Side-chain swaps in a nanobody against an AraC/XylS-type helix-turn-helix protein

The target was an HTH araC/xylS-type domain-containing protein from a Gammaproteobacteria bacterium, and the binder was a 115-residue nanobody. All structures and effects on binding described here were calculated, and none was measured.

Target sequence: MSSIQQLISEVDLTMLSPIQLAQEQGMSRRTLERHLQSKFAVTPLQLQHYARIKNARKILINSKQSLAAIALECGYYDQAHFNNHFKEQTGETPEAYRHRKLDRLKN

Starting nanobody: QVQLQESGGGLVQAGGSLRLSCAASGSTFSDYPVTWYRQAPGKQREWVATMNPAGRTAYASSVEGRFTLSRDNAKNTVYLQMNSLKPEDTAVYYCNLWILLFNYWGQGTQVTVSS

This is the structural model for those sequences.
């Protein structure tokens, strides 16, 4: 597991972790974000891309929300931008990913 | 630090209206997606509505046409106008602010709709 994936997993385990982590480090949110980017050698854009795709995958499997709604919730301008970016990053459309994952769970 | 406070819940008769508020401190709503969820006792949390930074909105099919999101940037507050309320809308309503890697949640506000 990459260092950034390990950190993201820790944040995902506790919803209050970002606030608690920032308080424990004596940092603002922005300072913490800069520290993580520097420590893991990722650009702000790379971190944003990772976070959006990770959250989109979770929502795609765990809800019946429309693709348009998921796009907005994950911070995309609209569904078209979401579809394009998701495919660019993962190799398949959000719809294909959802269908494949839900078929696997049924089968 | 980012903190969210929901308010505006209460007891209303079916067909009535309520306006929920979610006020933020430590960050602004205009830069990030804001989402309302609700949770009835014994049920899983249910997505209700989302507004992105550009002001585009989406609603769950169960509330579309009855609920409206809006934002007042001067007050750093998001509103959920709930009209034509039904008993199945009874739940604790939570607002959620998504900032990059972090989700922030309020403590929720209770909405109870009597028949």
């Amino acid at each position: 597991m990459s260092s950034i994936q390990q950190l993201i997993s820790e944040v995902d385990l506790t919803m209050l972790s970002p606030i608690q982590l920032a308080q424990e480090q004596g940092m603002s949110r922005r300072t913490l974000e800069r520290h993580l980017q520097s420590k893991f050698a990722v650009t702000p854009l790379q971190l944003q891309h990772y976070a959006r795709i990770k959250n989109a995958r979770k929502i795609l499997i765990n809800s019946k929300q429309s693709l348009a709604a998921i796009a907005l919730e994950c911070g995309y301008y609209d569904q078209a931008h979401f579809n394009n970016h998701f495919k660019e990053q993962t190799g398949e459309t959000p719809e294909a990913y959802r269908h494949r994952k839900l078929d696997r769970l049924k089968n | 630090q980012v903190q969210l406070q929901e308010s505006g819940g209460g007891l209303v008769q079916a067909g009535g209206s309520l306006r929920l508020s979610c006020a933020a401190s430590g960050s602004t709503f205009s830069d990030y997606p804001v989402t309302w969820y609700r949770q009835a006792p014994g049920k899983q949390r249910e997505w209700v509505a989302t507004m992105n930074p550009a002001g585009r909105t989406a609603y769950a099919s169960s509330v579309e046409g009855r609920f409206t999101l809006s934002r007042d940037n001067a007050k750093n507050t998001v509103y959920l106008q709930m009209n034509s309320l039904k008993p199945e809308d009874t739940a604790v309503y939570y607002c959620n602010l998504w900032i990059l890697l972090f989700n922030y949640w309020g403590q929720g506000t209770q909405v109870t709709v009597s028949s």

Residues are numbered sequentially along each chain, not by an antibody scheme. In the starting model, the nanobody's CDR2 residues T50, N52, A54, R56 and A58 lay along the target stretch from A69 to Y77, where a helix runs into a loop. P33 of CDR1 rested on target E73 and G75. From the framework, Y37 hydrogen-bonded to target E73, and W47 covered target Q65 and A69. CDR3 presented a hydrophobic run, W98 to F102, to a mixed target surface that included P18, R29, E33, L47, A51 and N55.

The first variant combined W98->R and I99->Y in CDR3, and predicted affinity increased. R98 kept the tryptophan's contact with target N55 and added a salt bridge to target E73. Where I99 had leaned on target R29, Y99 hydrogen-bonded to target E33. Both swaps gave an acidic side chain a polar partner, a plausible source of the gain, though their shares could not be separated. This variant became the current lead.

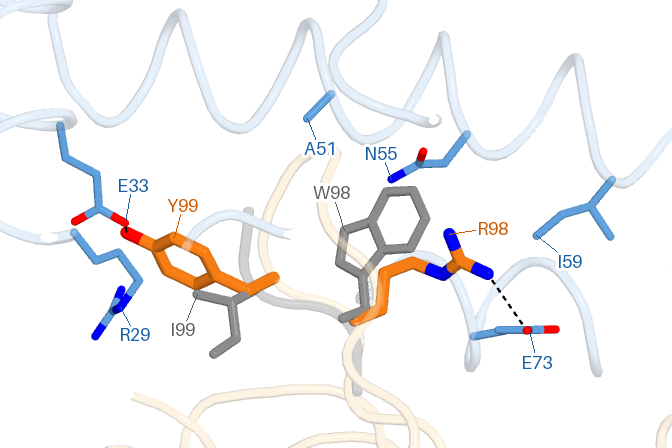
W98->R and I99->Y near target R29, E33, N55 and E73, with old side chains in gray, new ones in orange and target residues in blue. These views use one predicted model apiece and draw its polar contacts as dashes; the text counts only contacts that most of the models share.

P33->N with L101->G was strongly disfavored by the calculation. In the current lead, P33 sat against target E73 and G75, and L101 reached target I8, L13, A51 and K54. The variant could not be placed reliably on the target. Glycine removes the leucine's nonpolar surface and asparagine lacks proline's rigidity, so either swap might have been responsible.

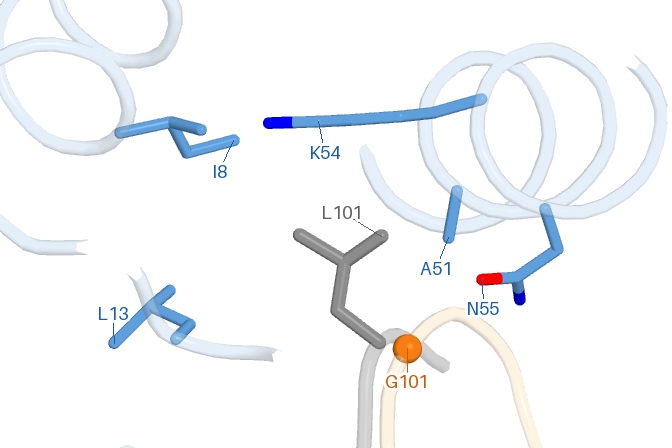
L101->G, overlaid on the earlier design's pose, with target I8, L13, A51 and K54.

Y99->F, made alone, was predicted to be harmful. Without the hydroxyl, the hydrogen bond to target E33 disappeared and the ring found no lasting contact. Binder F102 also lost touch with target P18. The tyrosine's value therefore seemed to lie in its polar tip.

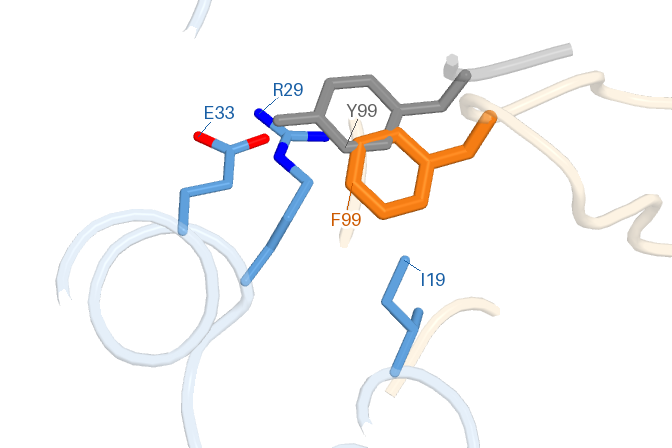
Y99->F beside target I19, R29 and E33.

With T35->L in CDR1 and R56->Y in CDR2, predicted affinity decreased sharply. T35 had touched target E73, while R56 had lain across target L72 and Y77 and hydrogen-bonded to the latter. No dependable binding geometry emerged. Crowding beside the glutamate and loss of the arginine's flexible reach were both possible causes.

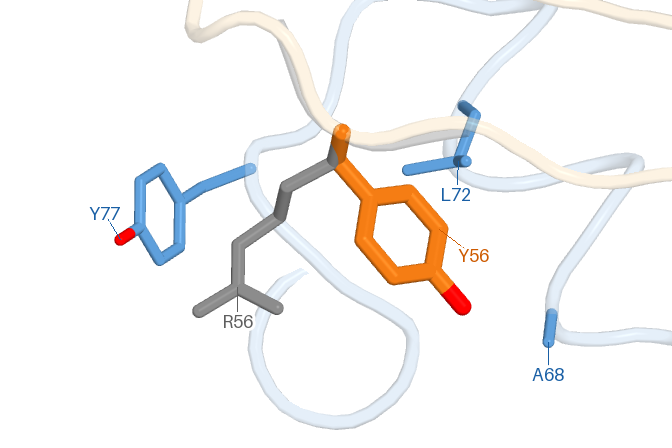
R56->Y, superposed on the earlier design's pose, with target A68, L72 and Y77.

The pair P33->Y and F102->Y was expected to hurt badly. A large ring replaced the compact proline next to target E73 and G75, and a hydroxyl was added to the phenylalanine that met target L13, S17 and P18. The resulting complex was too uncertain to show which change was poorly accommodated.

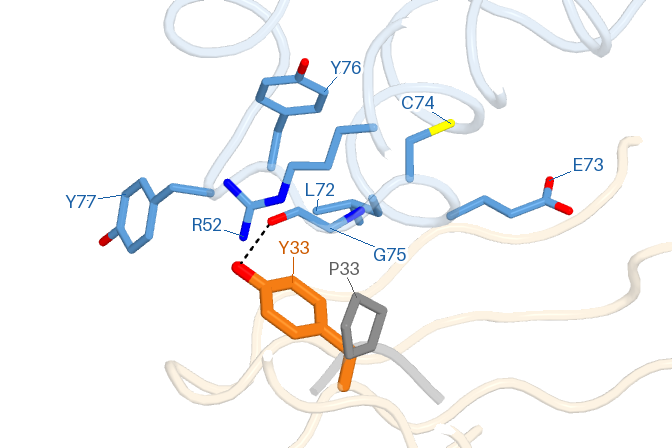
P33->Y among target L72, E73, G75 and Y77.

The next variant carried Y32->H, V34->I, T35->S and F102->A, and the calculation favored it. Binder positions 32 and 34 had no persistent target contact before or after. S35 only grazed target E73, and A102 gave up the phenylalanine's contacts for a light touch on target I19. Meanwhile R98 gained a hydrogen bond to the backbone of target E73, and Y99 settled against target R29. Smaller side chains may have let CDR3 seat differently, but no single swap could be credited. All four were carried into the current lead.

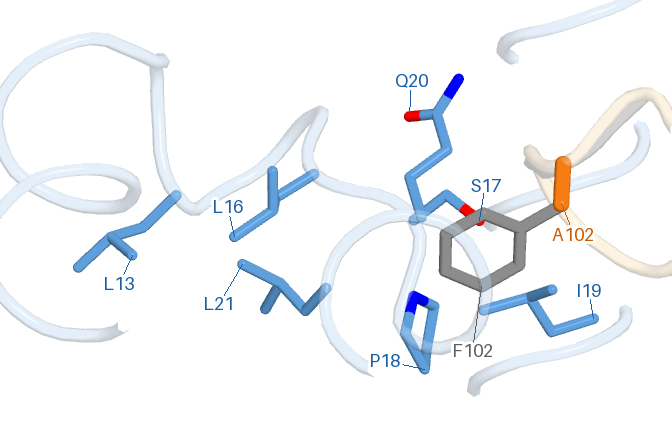
F102->A with target L13, S17, P18 and I19.

G26->E, P33->T, R98->K and A102->V together were predicted to be very harmful. G26 and A102 had made little or no target contact, whereas P33 and R98 both bore on target E73. The variant had no trustworthy docked arrangement. Lysine keeps the charge but lacks arginine's broad hydrogen-bonding group, which may have mattered, although the other swaps obscured its effect.

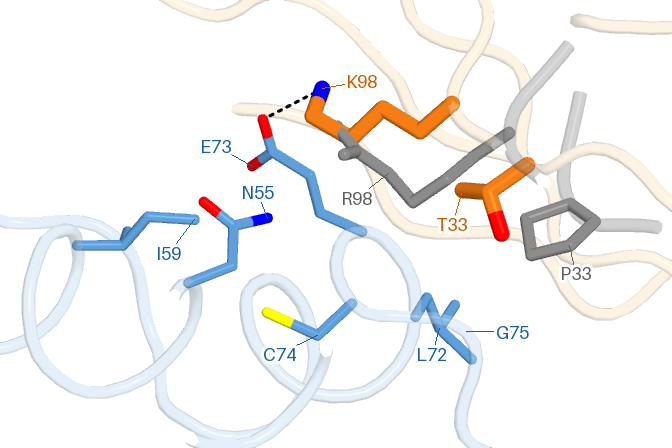
P33->T and R98->K around target N55, I59, E73 and G75.

Introducing T50->Y and L100->Y brought a large decrease in predicted affinity. T50 had fitted against target L72 and E73. L100 had nestled among target I19, L47 and A51, with its backbone hydrogen-bonded to target N55. The calculation found no convincing placement, perhaps because one or both sites lacked room for a ring.

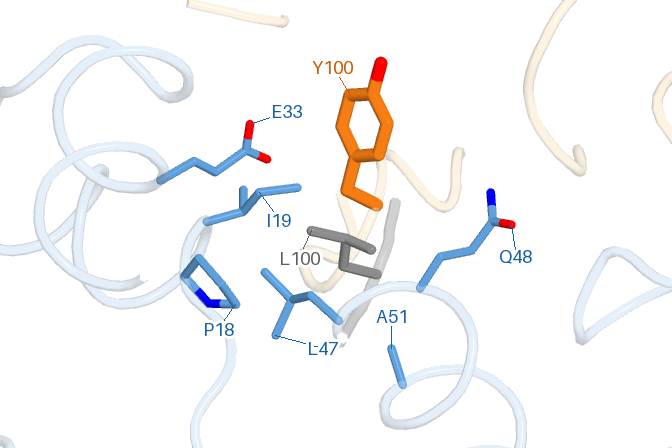
L100->Y, laid over the earlier design's pose, with target I19, L47, Q48 and A51.

Three reversions, H32->Y, S35->T and Y99->I, were combined with A102->N, and the set was heavily disfavored. New hydrogen bonds appeared from Y32 to target R29, from N102 to the backbone of target M15 and L16, and from Y104 to target Q20. However, I99 lay on target S17 with no bond to target E33, and R98 lost its bond to the backbone of target E73. The new polar contacts apparently did not make up for what was lost.

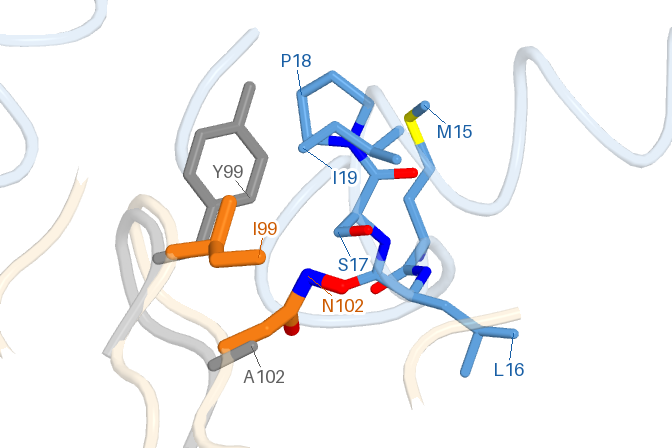
Y99->I and A102->N near target M15, L16 and S17, with the old binder overlaid on the new pose.

Y99->F together with L100->F was expected to hurt greatly. The first swap removed the hydroxyl that bonded to target E33, already unfavorable in an earlier variant. The second put a rigid ring where leucine had met target I19, L47 and A51. This time the nanobody's position was left unresolved, suggesting an added penalty at position 100.

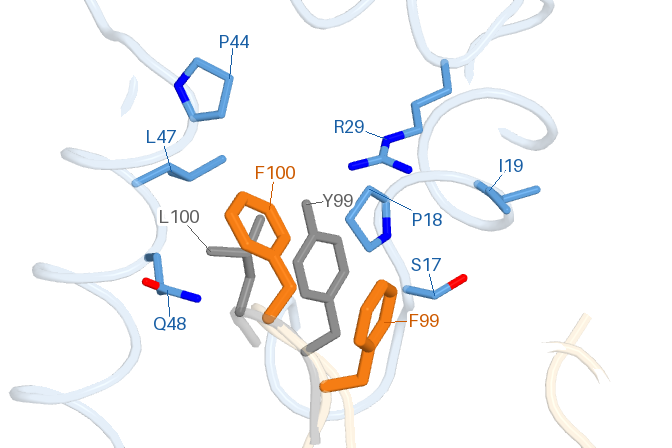
L100->F and Y99->F with target I19, R29, L47 and Q48.

The single swap N103->Q was predicted to be helpful. Neither amide held a contact with the target. Elsewhere, Y99 gained contact with target P18, P33 lost target G75, and R98 lost its hydrogen bond to the backbone of target E73 while keeping the salt bridge. These contacts did not explain the gain, which may have come through loop shape. Q103 joined the current lead.

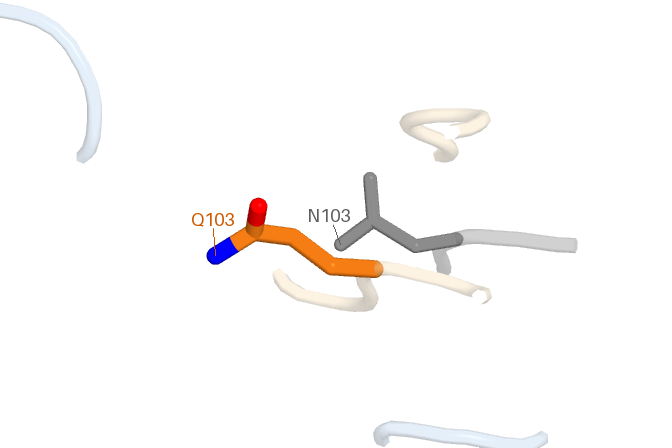
N103->Q, with no target residue near enough to be drawn.

Predicted affinity fell steeply with R98->A and L100->N. Alanine could not keep the arginine's salt bridge to target E73, and asparagine put a polar amide where leucine had faced the nonpolar target L47 and A51. Either loss could have accounted for the lack of a well-defined complex.

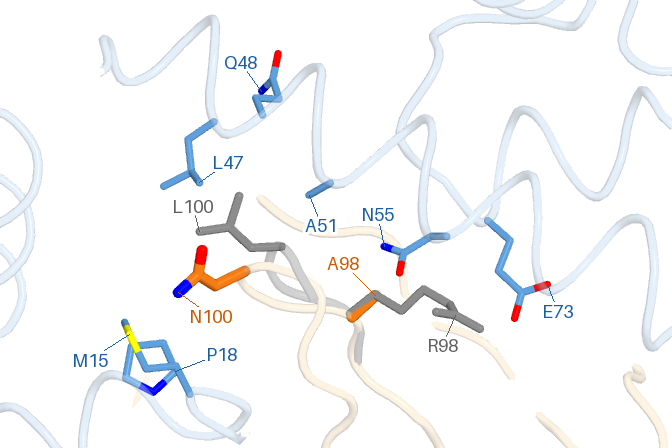
L100->N and R98->A, overlaid on the earlier design's pose, with target L47, A51, N55 and E73.

T57->I with Y104->F was predicted to be harmless, but offered no gain. Binder position 57 only brushed target L72 in either form. Y104 had touched target S17 and hydrogen-bonded to the backbone of target L16, whereas F104 just skimmed target I19. That bond seemed dispensable, unless the two swaps offset each other. Neither was kept.

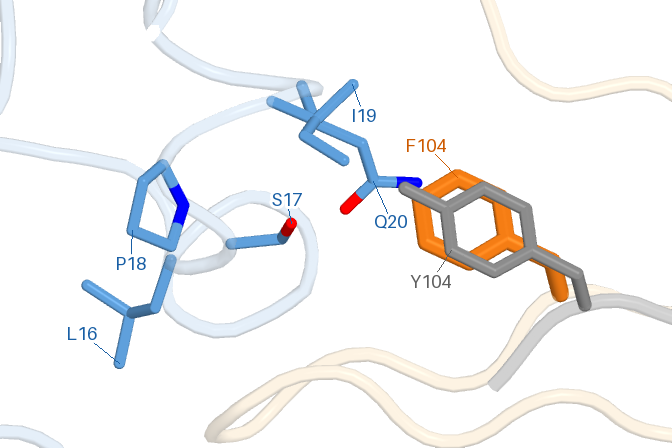
Y104->F alongside target L16, S17 and I19.

For R56->V with L100->H, the calculation was strongly unfavorable. R56 had stretched over target L72 and Y77 and bonded to the latter's backbone, which a short valine side chain cannot do. Histidine brought a polar ring to the leucine's site on target L47 and A51. With no credible bound model, both explanations remained inferences.

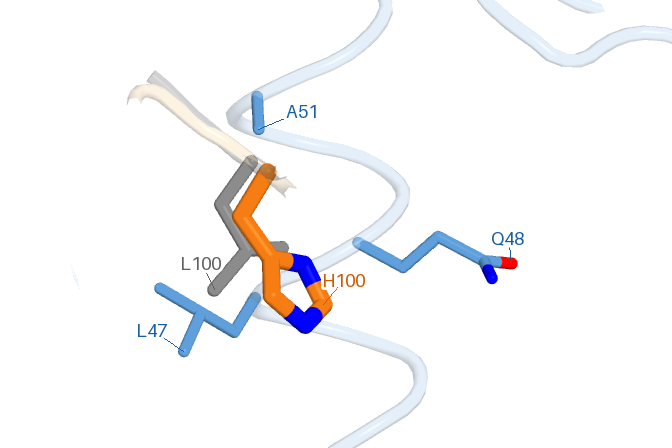
L100->H, superposed on the earlier design's pose, with target L47, Q48 and A51.

On its own, R98->F decreased predicted affinity by a wide margin. The arginine had lain against target I59 and paired with target E73, and with phenylalanine the nanobody could no longer be positioned with confidence. This isolated position 98 as important, probably through its charge. The starting design had docked with tryptophan there, however, so the missing salt bridge might not be the whole explanation.

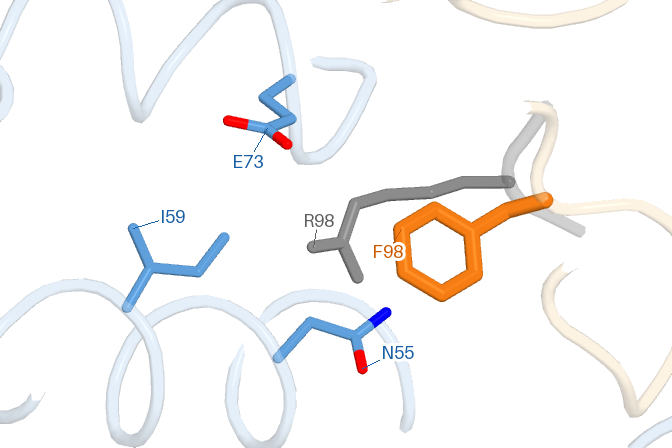
R98->F, laid over the earlier design's pose, with target N55, I59 and E73.

Y99->E left predicted affinity about unchanged. The tyrosine's contact with target P18 and hydrogen bond to target E33 gave way to a salt bridge with target R29, and L100 picked up target Q48. With opposite charges close together, this patch of the target appeared to accept either polar partner. The current lead retained Y99.

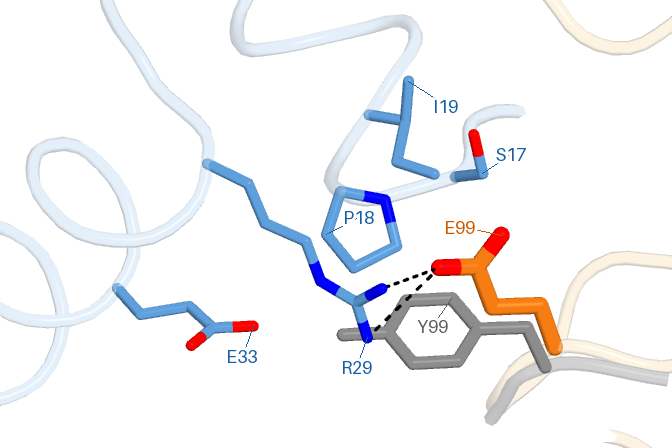
Y99->E near target P18, R29 and E33.

The reversions Y99->I and Q103->N were disfavored by the calculation. The nanobody shifted on the target, and I99, unable to bond to target E33, only grazed target L16. R98 stopped packing against target E73 and leaned on target N55, while position 103 still made no lasting contact. The missing polar tip and the undoing of the helpful glutamine could both have contributed.

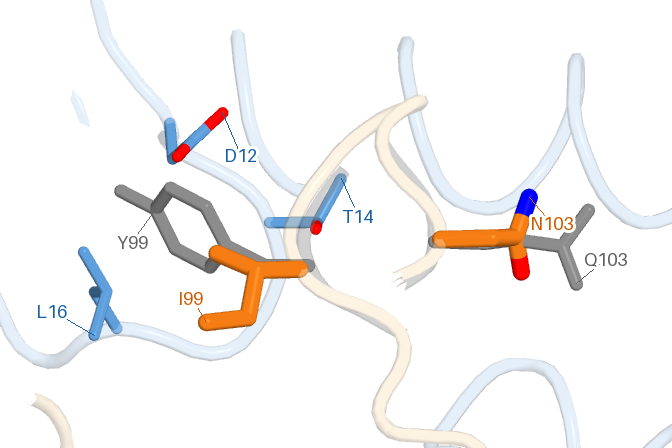
Y99->I and Q103->N with target D12, T14 and L16, the old binder overlaid on the new pose.

The best design overall carried Y32->H, V34->I, T35->S, W98->R, I99->Y, F102->A and N103->Q. The calculation favored it by a large margin over the start, and its modelled interface was moderately confident.

Final nanobody: QVQLQESGGGLVQAGGSLRLSCAASGSTFSDHPISWYRQAPGKQREWVATMNPAGRTAYASSVEGRFTLSRDNAKNTVYLQMNSLKPEDTAVYYCNLRYLLAQYWGQGTQVTVSS

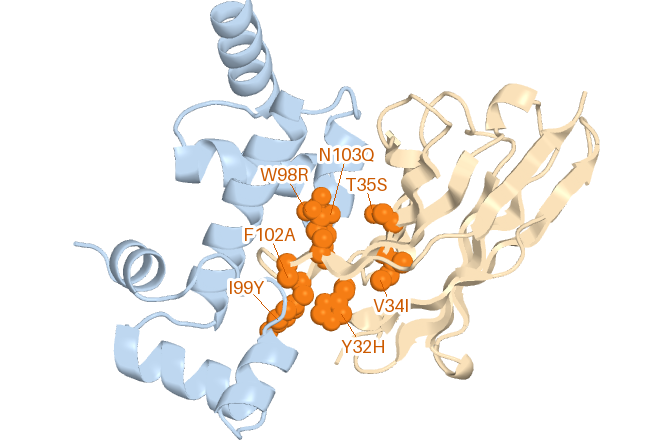
The whole final complex, with the target in pale blue, the binder in pale orange and side chains that differ from the start as orange spheres.

Taken together, the predictions favored a binder that answers this target's charges from CDR3. That meant arginine at binder position 98 to pair with target E73, and a polar tip at 99, either tyrosine for target E33 or glutamate for target R29. Leucines at binder positions 100 and 101 covered target L47, A51 and K54. Glutamine was preferred to asparagine at 103, and a large side chain at 102 was unnecessary in the combination tried.

The rest of the modelled interface rested on binder P33, Y37 and T50 around target E73, W47 on target Q65 and A69, and N52 and R56 on target L72 and Y77, although Y37, W47 and N52 were never varied. The clearest things to avoid were phenylalanine at 98 and a purely nonpolar side chain at 99. Every variant that altered binder P33, T50, R56, L100 or L101 was also strongly disfavored, so the predictions supported keeping them, with the caution that none was changed alone.